# Mutations in a minibinder against an Oceanospirillaceae cyclophilin TM1367-like protein

The target was a cyclophilin TM1367-like domain-containing protein from Oceanospirillaceae.

Target sequence: MTLLALHFDEVTIRIALRRTPTAHALLKAVPFESTIQTRGAQVLFDCPIRVTPEDKATNIVQPGDIAFWSDGSCLAIAFGKTPTSQGNEIRLSYPCNICGDALDEVTQLKSVKAGTRVRVEFAEG

Starting binder: SEAEFERVARRALTGNMTAEQLAAAFERLRELAEELDDDDDEARRRRKAILIAVFRKYERQKEAERRRQQ

Predicted structure:
């Protein structure tokens, strides 16, 4: 079983990649590092891949969806409501390609602050 | 199909499986979830919770098998 790990300082979130063009591009781009931004209950960071919006791209996500915003080349992980959420939904600002699923509790990301470095690499299997 | 997802999930969560079998079940469940219609937010949330539960069981079983080899 091949997994990726997102290392946010002392928090690690492992993810299982889906079988999508975005997921394949992400797999080829690891390892890489980036810097975290936050917007509501989500973390975002630049990701060095170039793909187009997929047919199933969506701005409505569940906690632990690994979302890629193709126009901005940015990964996003929501763990709660965002500034654009309505009701109980988790709504991102733009349709994103969903490319993976978090296997660790994403509520741990509450402690991750903007400016934190993230490293994305293969998880130890 | 939804029925196949439910069947694989139930067997993984309630059955007596090795770490290797749980890993295969997890991969099969991911494949089935990707094929299913995602218009139903509650169904998507439930399927993700099941995937995580199977992965947690896999981790526990993997550790148990490692300890037996010590």
């Amino acid at each position: 079983m091949t997994l990726l790990a997102l290392h946010f300082d002392e928090v690690t979130i492992r993810i299982a990649l889906r079988r999508t063009p975005t997921a394949h591009a992400l797999l080829k781009a690891v390892p890489f590092e980036s810097t975290i931004q936050t917007r509501g209950a989500q973390v975002l960071f630049d990701c060095p891949i170039r793909v187009t919006p997929e047919d199933k791209a969506t701005n409505i996500v569940q906690p632990g969806d690994i979302a890629f915003w193709s126009d901005g080349s940015c990964l996003a992980i929501a763990f709660g409501k965002t500034p654009t959420s309505q009701g109980n939904e988790i709504r991102l600002s733009y349709p994103c390609n969903i490319c993976g699923d978090a296997l660790d509790e994403v509520t741990q990301l509450k402690s991750v602050k903007a400016g934190t470095r993230v490293r994305v690499e293969f998880a130890e299997g | 199909s939804e029925a196949e997802f439910e069947r694989v999930a139930r067997r993984a969560l309630t059955g007596n499986m090795t770490a290797e079998q749980l890993a295969a079940a997890f991969e099969r469940l991911r494949e089935l979830a990707e094929e299913l219609d995602d218009d139903d937010d509650e169904a998507r949330r439930r399927r993700k919770a099941i995937l995580i539960a199977v992965f947690r069981k896999y981790e526990r079983q993997k550790e148990a098998e490692r300890r037996r080899q010590q």

All structures and expected effects on binding were computed, not measured.

## Round 1: E27D/E34D

Two glutamates in binder helix 2 were shortened. Glu27 had grazed target Met1, while Glu34 lay against target Arg18 and hydrogen-bonded to the Arg19 backbone. The pair was expected to help and became the baseline.

Asp27 now rested against target Met1 and hydrogen-bonded to its backbone, while Asp34 kept its predecessor's contacts. Binder Ile52 reached target Leu103, and binder Arg30 left target Ala16 and Leu17 for Asp101, close to Arg18. The closer hold on Met1 may have contributed, but neither mutation was tested alone.

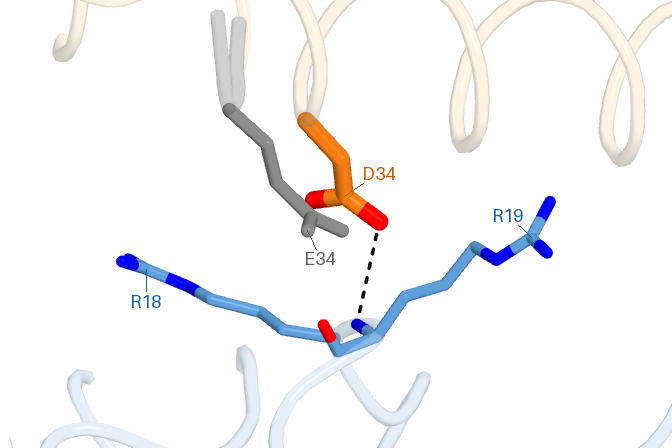
E34D beside target Arg18 and Arg19, with the old side chain gray, the new one orange and target residues blue. These views use one predicted model apiece and draw its polar contacts as dashes; the description keeps to bonds found in a majority of the models.

## Round 2: F55E/R56K

In binder helix 3, Phe55 sat against target Met1, Leu3, Arg14 and Leu103, while binder Arg56 skimmed target Leu103 and Glu105. Changing both was expected to hurt badly, and the baseline stayed. No reliable pose emerged, though placing a carboxylate on a largely hydrophobic patch was a plausible cause.

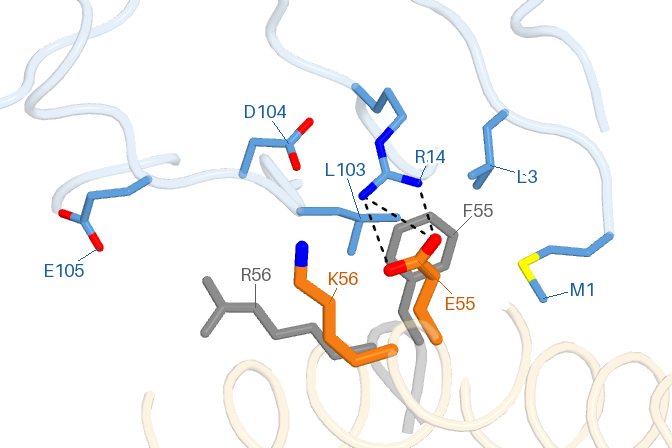
F55E/R56K with target Met1, Leu3, Arg14 and Leu103 through Glu105.

## Round 3: R56K

The peripheral binder Arg56 became lysine on its own. Little change was expected, and the mutation was dropped. Lys56 formed a salt bridge with target Asp104 but approached positive Arg14, effects that may have cancelled. This pointed to F55E as the problem in round 2.

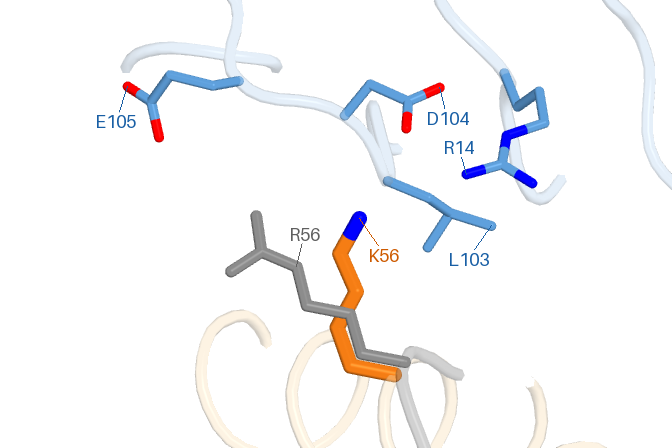
R56K with target Arg14, Leu103, Asp104 and Glu105.

## Round 4: R44H/K48N

On binder helix 3, Arg44 sat near target Arg18. Binder Lys48 formed salt bridges with target Asp65 and Asp101 and hydrogen-bonded to the Pro63 backbone. Replacing both was expected to hurt severely, so neither mutation was kept. The binder could not be placed with confidence, possibly because it had lost the positive charge that complemented those aspartates.

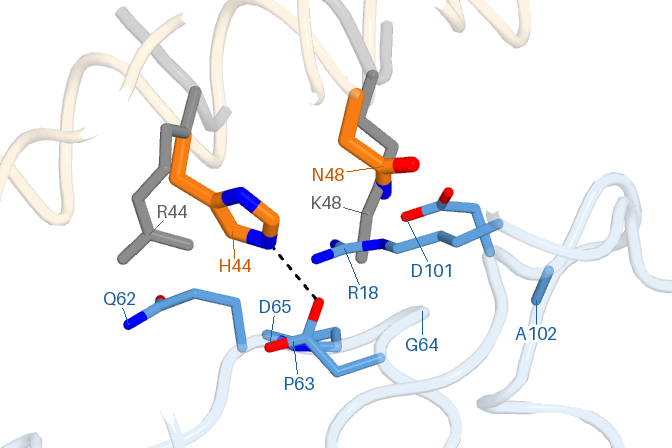
R44H/K48N with target residues including Arg18, Pro63, Asp65 and Asp101.

## Round 5: F26L/K62R

Phe26, in binder helix 2, nestled against target Met1, Ala16 and Leu103. Lys62, in helix 3, hydrogen-bonded to the backbone of target Gly125. Together the mutations were expected to hurt and were discarded.

Binder Arg62 kept that bond and added packing, but Leu26 reached only target Met1, with which binder Phe55 and Tyr58 lost contact. Leucine probably underfilled the hydrophobic site, although its effect was not isolated.

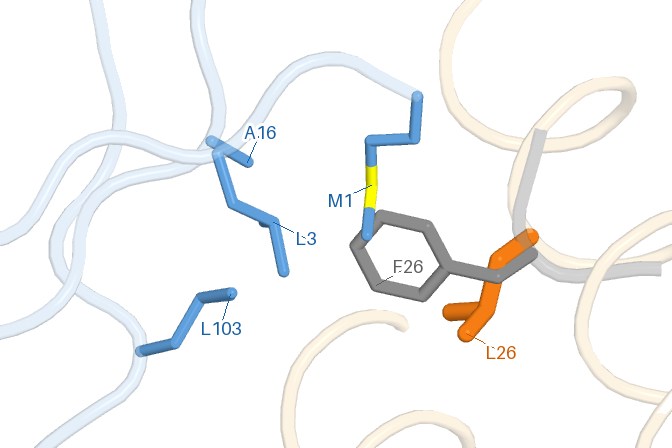
F26L with target Met1, Leu3, Ala16 and Leu103.

## Round 6: K48Q

Binder Lys48, the partner of target Asp65 and Asp101, became a neutral glutamine. This alone was expected to hurt greatly, and lysine stayed. Gln48 preserved the hydrogen bond to target Pro63 but lost both salt bridges, suggesting that the position needed charge, consistent with round 4.

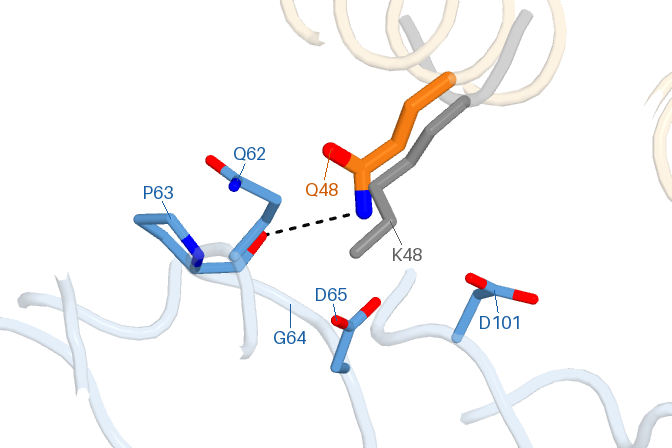
K48Q with target Gln62 through Asp65, and Asp101.

## Round 7: R30Q

Arg30, in binder helix 2, formed a salt bridge with target Asp101 while pressing against the similarly charged Arg18. Glutamine was expected to help substantially, and it entered the baseline.

Gln30 hydrogen-bonded to target Asp101 and the backbones of Ala16 and Leu17, and still touched Arg18. Binder Asp34 gained a salt bridge to that arginine and binder Asp41 a hydrogen bond to target Gln62, although salt bridges to target Arg19 and Lys56 disappeared. The neutral amide likely relieved repulsion while satisfying backbone polar groups.

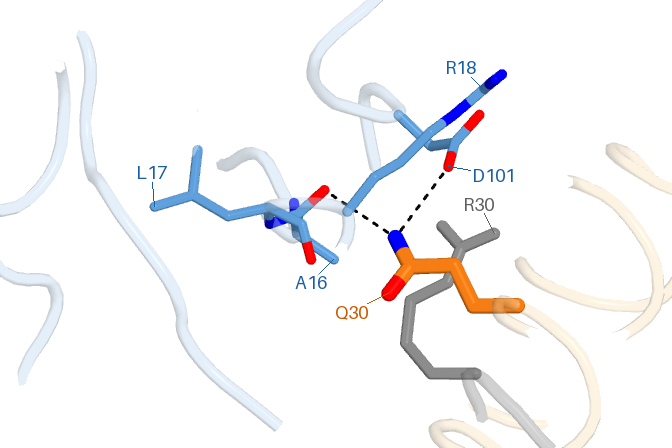
R30Q with target Ala16, Leu17, Arg18 and Asp101.

## Round 8: Q30R/E35A

The hydrogen-bonding binder Gln30 reverted to arginine, and nearby Glu35, which brushed target Lys56, became alanine. The combination was expected to hurt sharply and was rejected. Arg30 again crowded target Arg18 and lacked the backbone bonds, while Ala35 made no lasting contact. Given round 7, the reversion was the likelier cause.

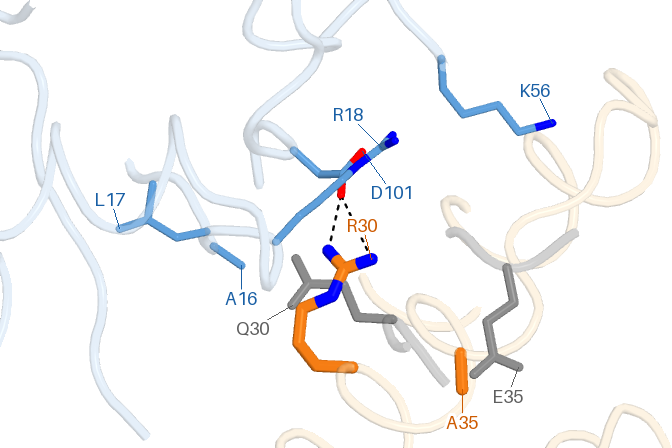
Q30R/E35A with target Ala16, Leu17, Arg18, Lys56 and Asp101.

## Round 9: R44P

Binder Arg44 now leaned on target Gln62 and formed a salt bridge with Asp65. Proline was expected to make little difference, despite its tendency to disrupt helices, and was not adopted. Pro44 retained only the Gln62 contact, and binder Arg45 reached target Pro63. This salt bridge appeared dispensable.

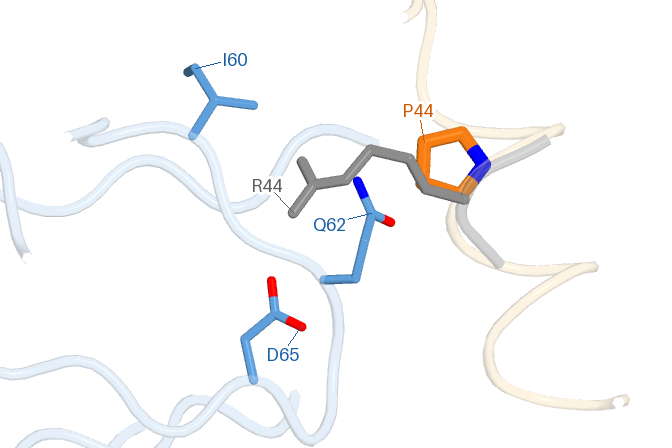
R44P with target Ile60, Gln62 and Asp65.

## Round 10: D37F

Asp37, in a binder loop, rested against target Lys56. With phenylalanine, expected binding was much the same, so the baseline held. Phe37 only grazed the lysine, and binder Gln30 lost its bond to target Leu17. The ring apparently found little surface to cover.

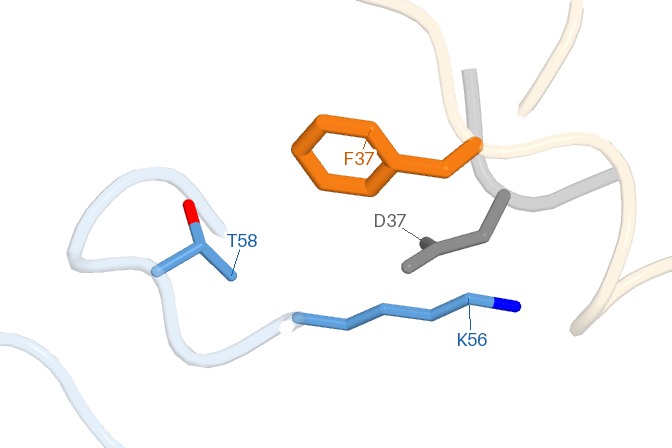
D37F with target Lys56 and Thr58.

## Round 11: F26W

Binder Phe26, against target Met1, Ala16 and Leu103, was enlarged to tryptophan. The mutation was expected to hurt badly and was dropped. Trp26 missed target Leu103, while binder Gln30 and Arg45 lost hydrogen bonds to target Ala16 and Gln62, respectively. Alongside round 5, this suggested a site closely matched to phenylalanine.

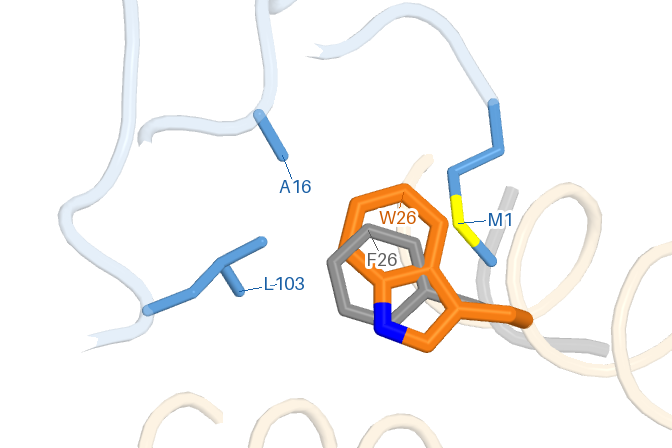
F26W with target Met1, Ala16 and Leu103.

## Round 12: E35K

Binder Glu35, in slight contact with target Lys56, had its charge reversed. This was expected neither to help nor to hurt, and glutamate remained. Lys35 was equally peripheral, though binder Asp37 lost its packing against Lys56. Charge at position 35 seemed unimportant.

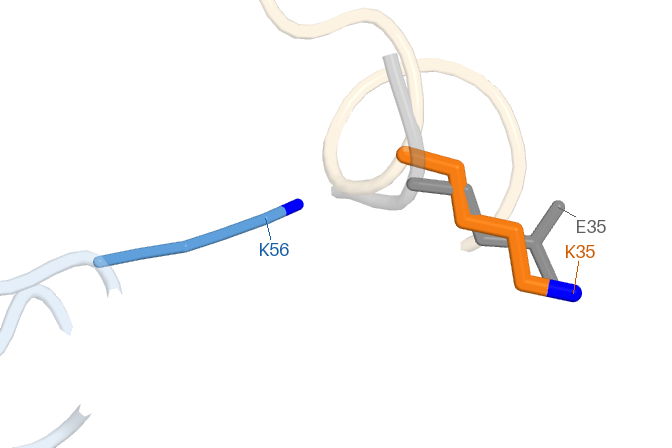
E35K beside target Lys56.

## Round 13: Q30F/D41Y

Aromatic residues replaced binder Gln30, bonded to target Ala16, Leu17 and Asp101, and Asp41 of binder helix 3, bonded to target Gln62. The pair was expected to hurt heavily and was not retained.

Phe30 lay against the same target residues without hydrogen bonds, while Tyr41 contacted target Ile60 and Gln62. Binder Asp34 also lost its salt bridge to target Arg18. Covering polar groups at position 30 without satisfying them was plausibly costly, though tyrosine could have contributed.

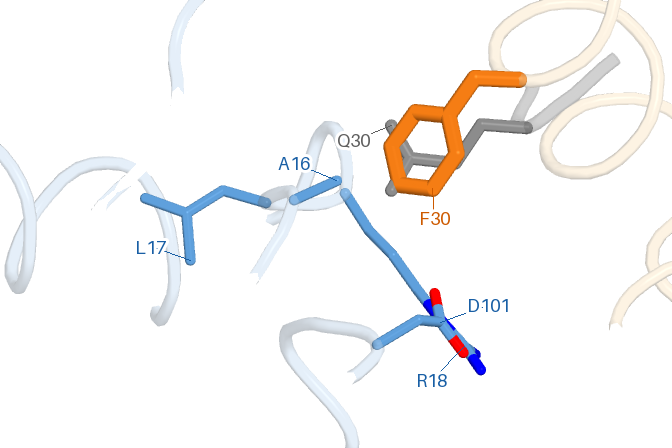
Q30F with target Ala16, Leu17, Arg18 and Asp101.

## Round 14: R44L/R56Q

Two binder charges were removed: Arg44, which contacted target Gln62 and Asp65, and Arg56, at the edge of target Leu103. No appreciable change was expected, leaving the baseline in place. Leu44 still touched Gln62, and Gln56 had no consistent partner. Again, neither arginine appeared essential.

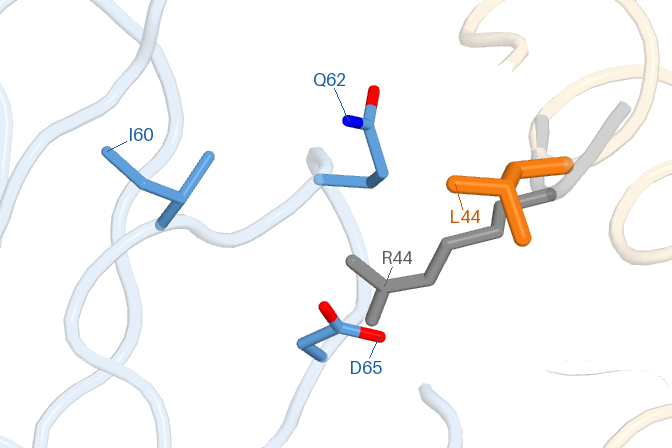
R44L with target Ile60, Gln62 and Asp65.

## Round 15: D37E

Binder Asp37, against target Lys56, was lengthened to glutamate. The expected effect was negligible, and aspartate stayed. Glu37 scarcely met the lysine, binder Gln30 lost its bond to target Leu17, and binder Arg44 lost its bridge to target Asp65. The contacts did not explain why these losses were tolerated.

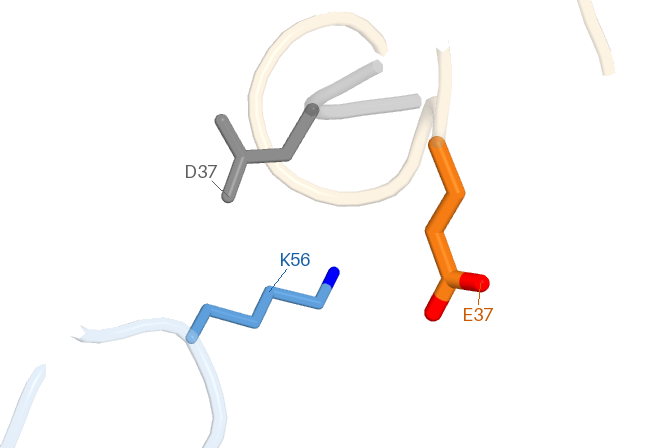
D37E beside target Lys56, with the old binder laid onto the new pose.

## Round 16: E20S

Glu20, in binder helix 2, had no persistent contact with the target. Serine was expected to be about neutral and was not carried forward. It made no lasting contact either, suggesting that the position lay outside the interface.

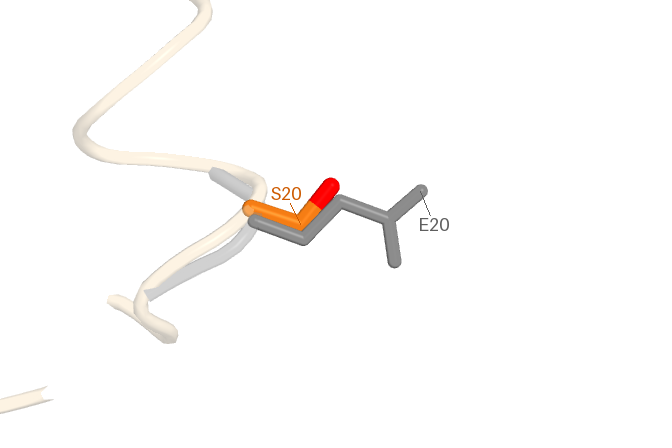
E20S, with no target residue near enough to draw.

## Round 17: F55V

Binder Phe55, spanning target Met1, Leu3, Arg14 and Leu103, became valine. The smaller side chain was expected to hurt severely and was rejected. Val55 reached only the two leucines, and binder Phe26 and Gln30 also lost contacts. Hydrophobicity alone seemed insufficient without the ring's reach.

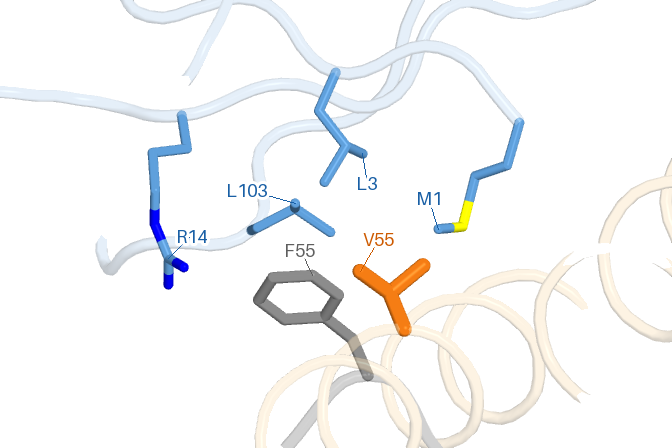
F55V with target Met1, Leu3, Arg14 and Leu103.

## The final design: E27D/R30Q/E34D

The best design came from round 7. Relative to the start, its three mutations together were expected to help greatly, and its interface was modelled with confidence.

Final binder: SEAEFERVARRALTGNMTAEQLAAAFDRLQELADELDDDDDEARRRRKAILIAVFRKYERQKEAERRRQQ

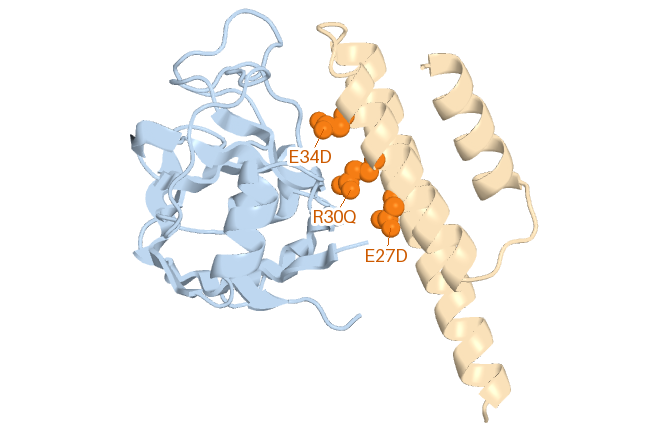
The final complex, with the target pale blue, the binder pale orange and the mutated side chains as orange spheres.

The predictions favored phenylalanine at binder positions 26 and 55, covering the hydrophobic surface around target Met1 and Leu103. They also favored a positive lysine at 48, facing target Asp65 and Asp101, and a neutral glutamine at 30, bonding to target Asp101 and the Ala16 and Leu17 backbones. Aspartates at binder positions 27 and 34 were favored as a pair, while positions 20, 35, 37, 44 and 56 tolerated substitutions without gain.

The changes to avoid, by these predictions, were shrinking or charging binder Phe55, enlarging Phe26, neutralizing Lys48 and returning arginine to position 30 beside target Arg18. Leucine at binder position 26 and phenylalanine at 30 also looked unfavorable, though each was tested only alongside another mutation.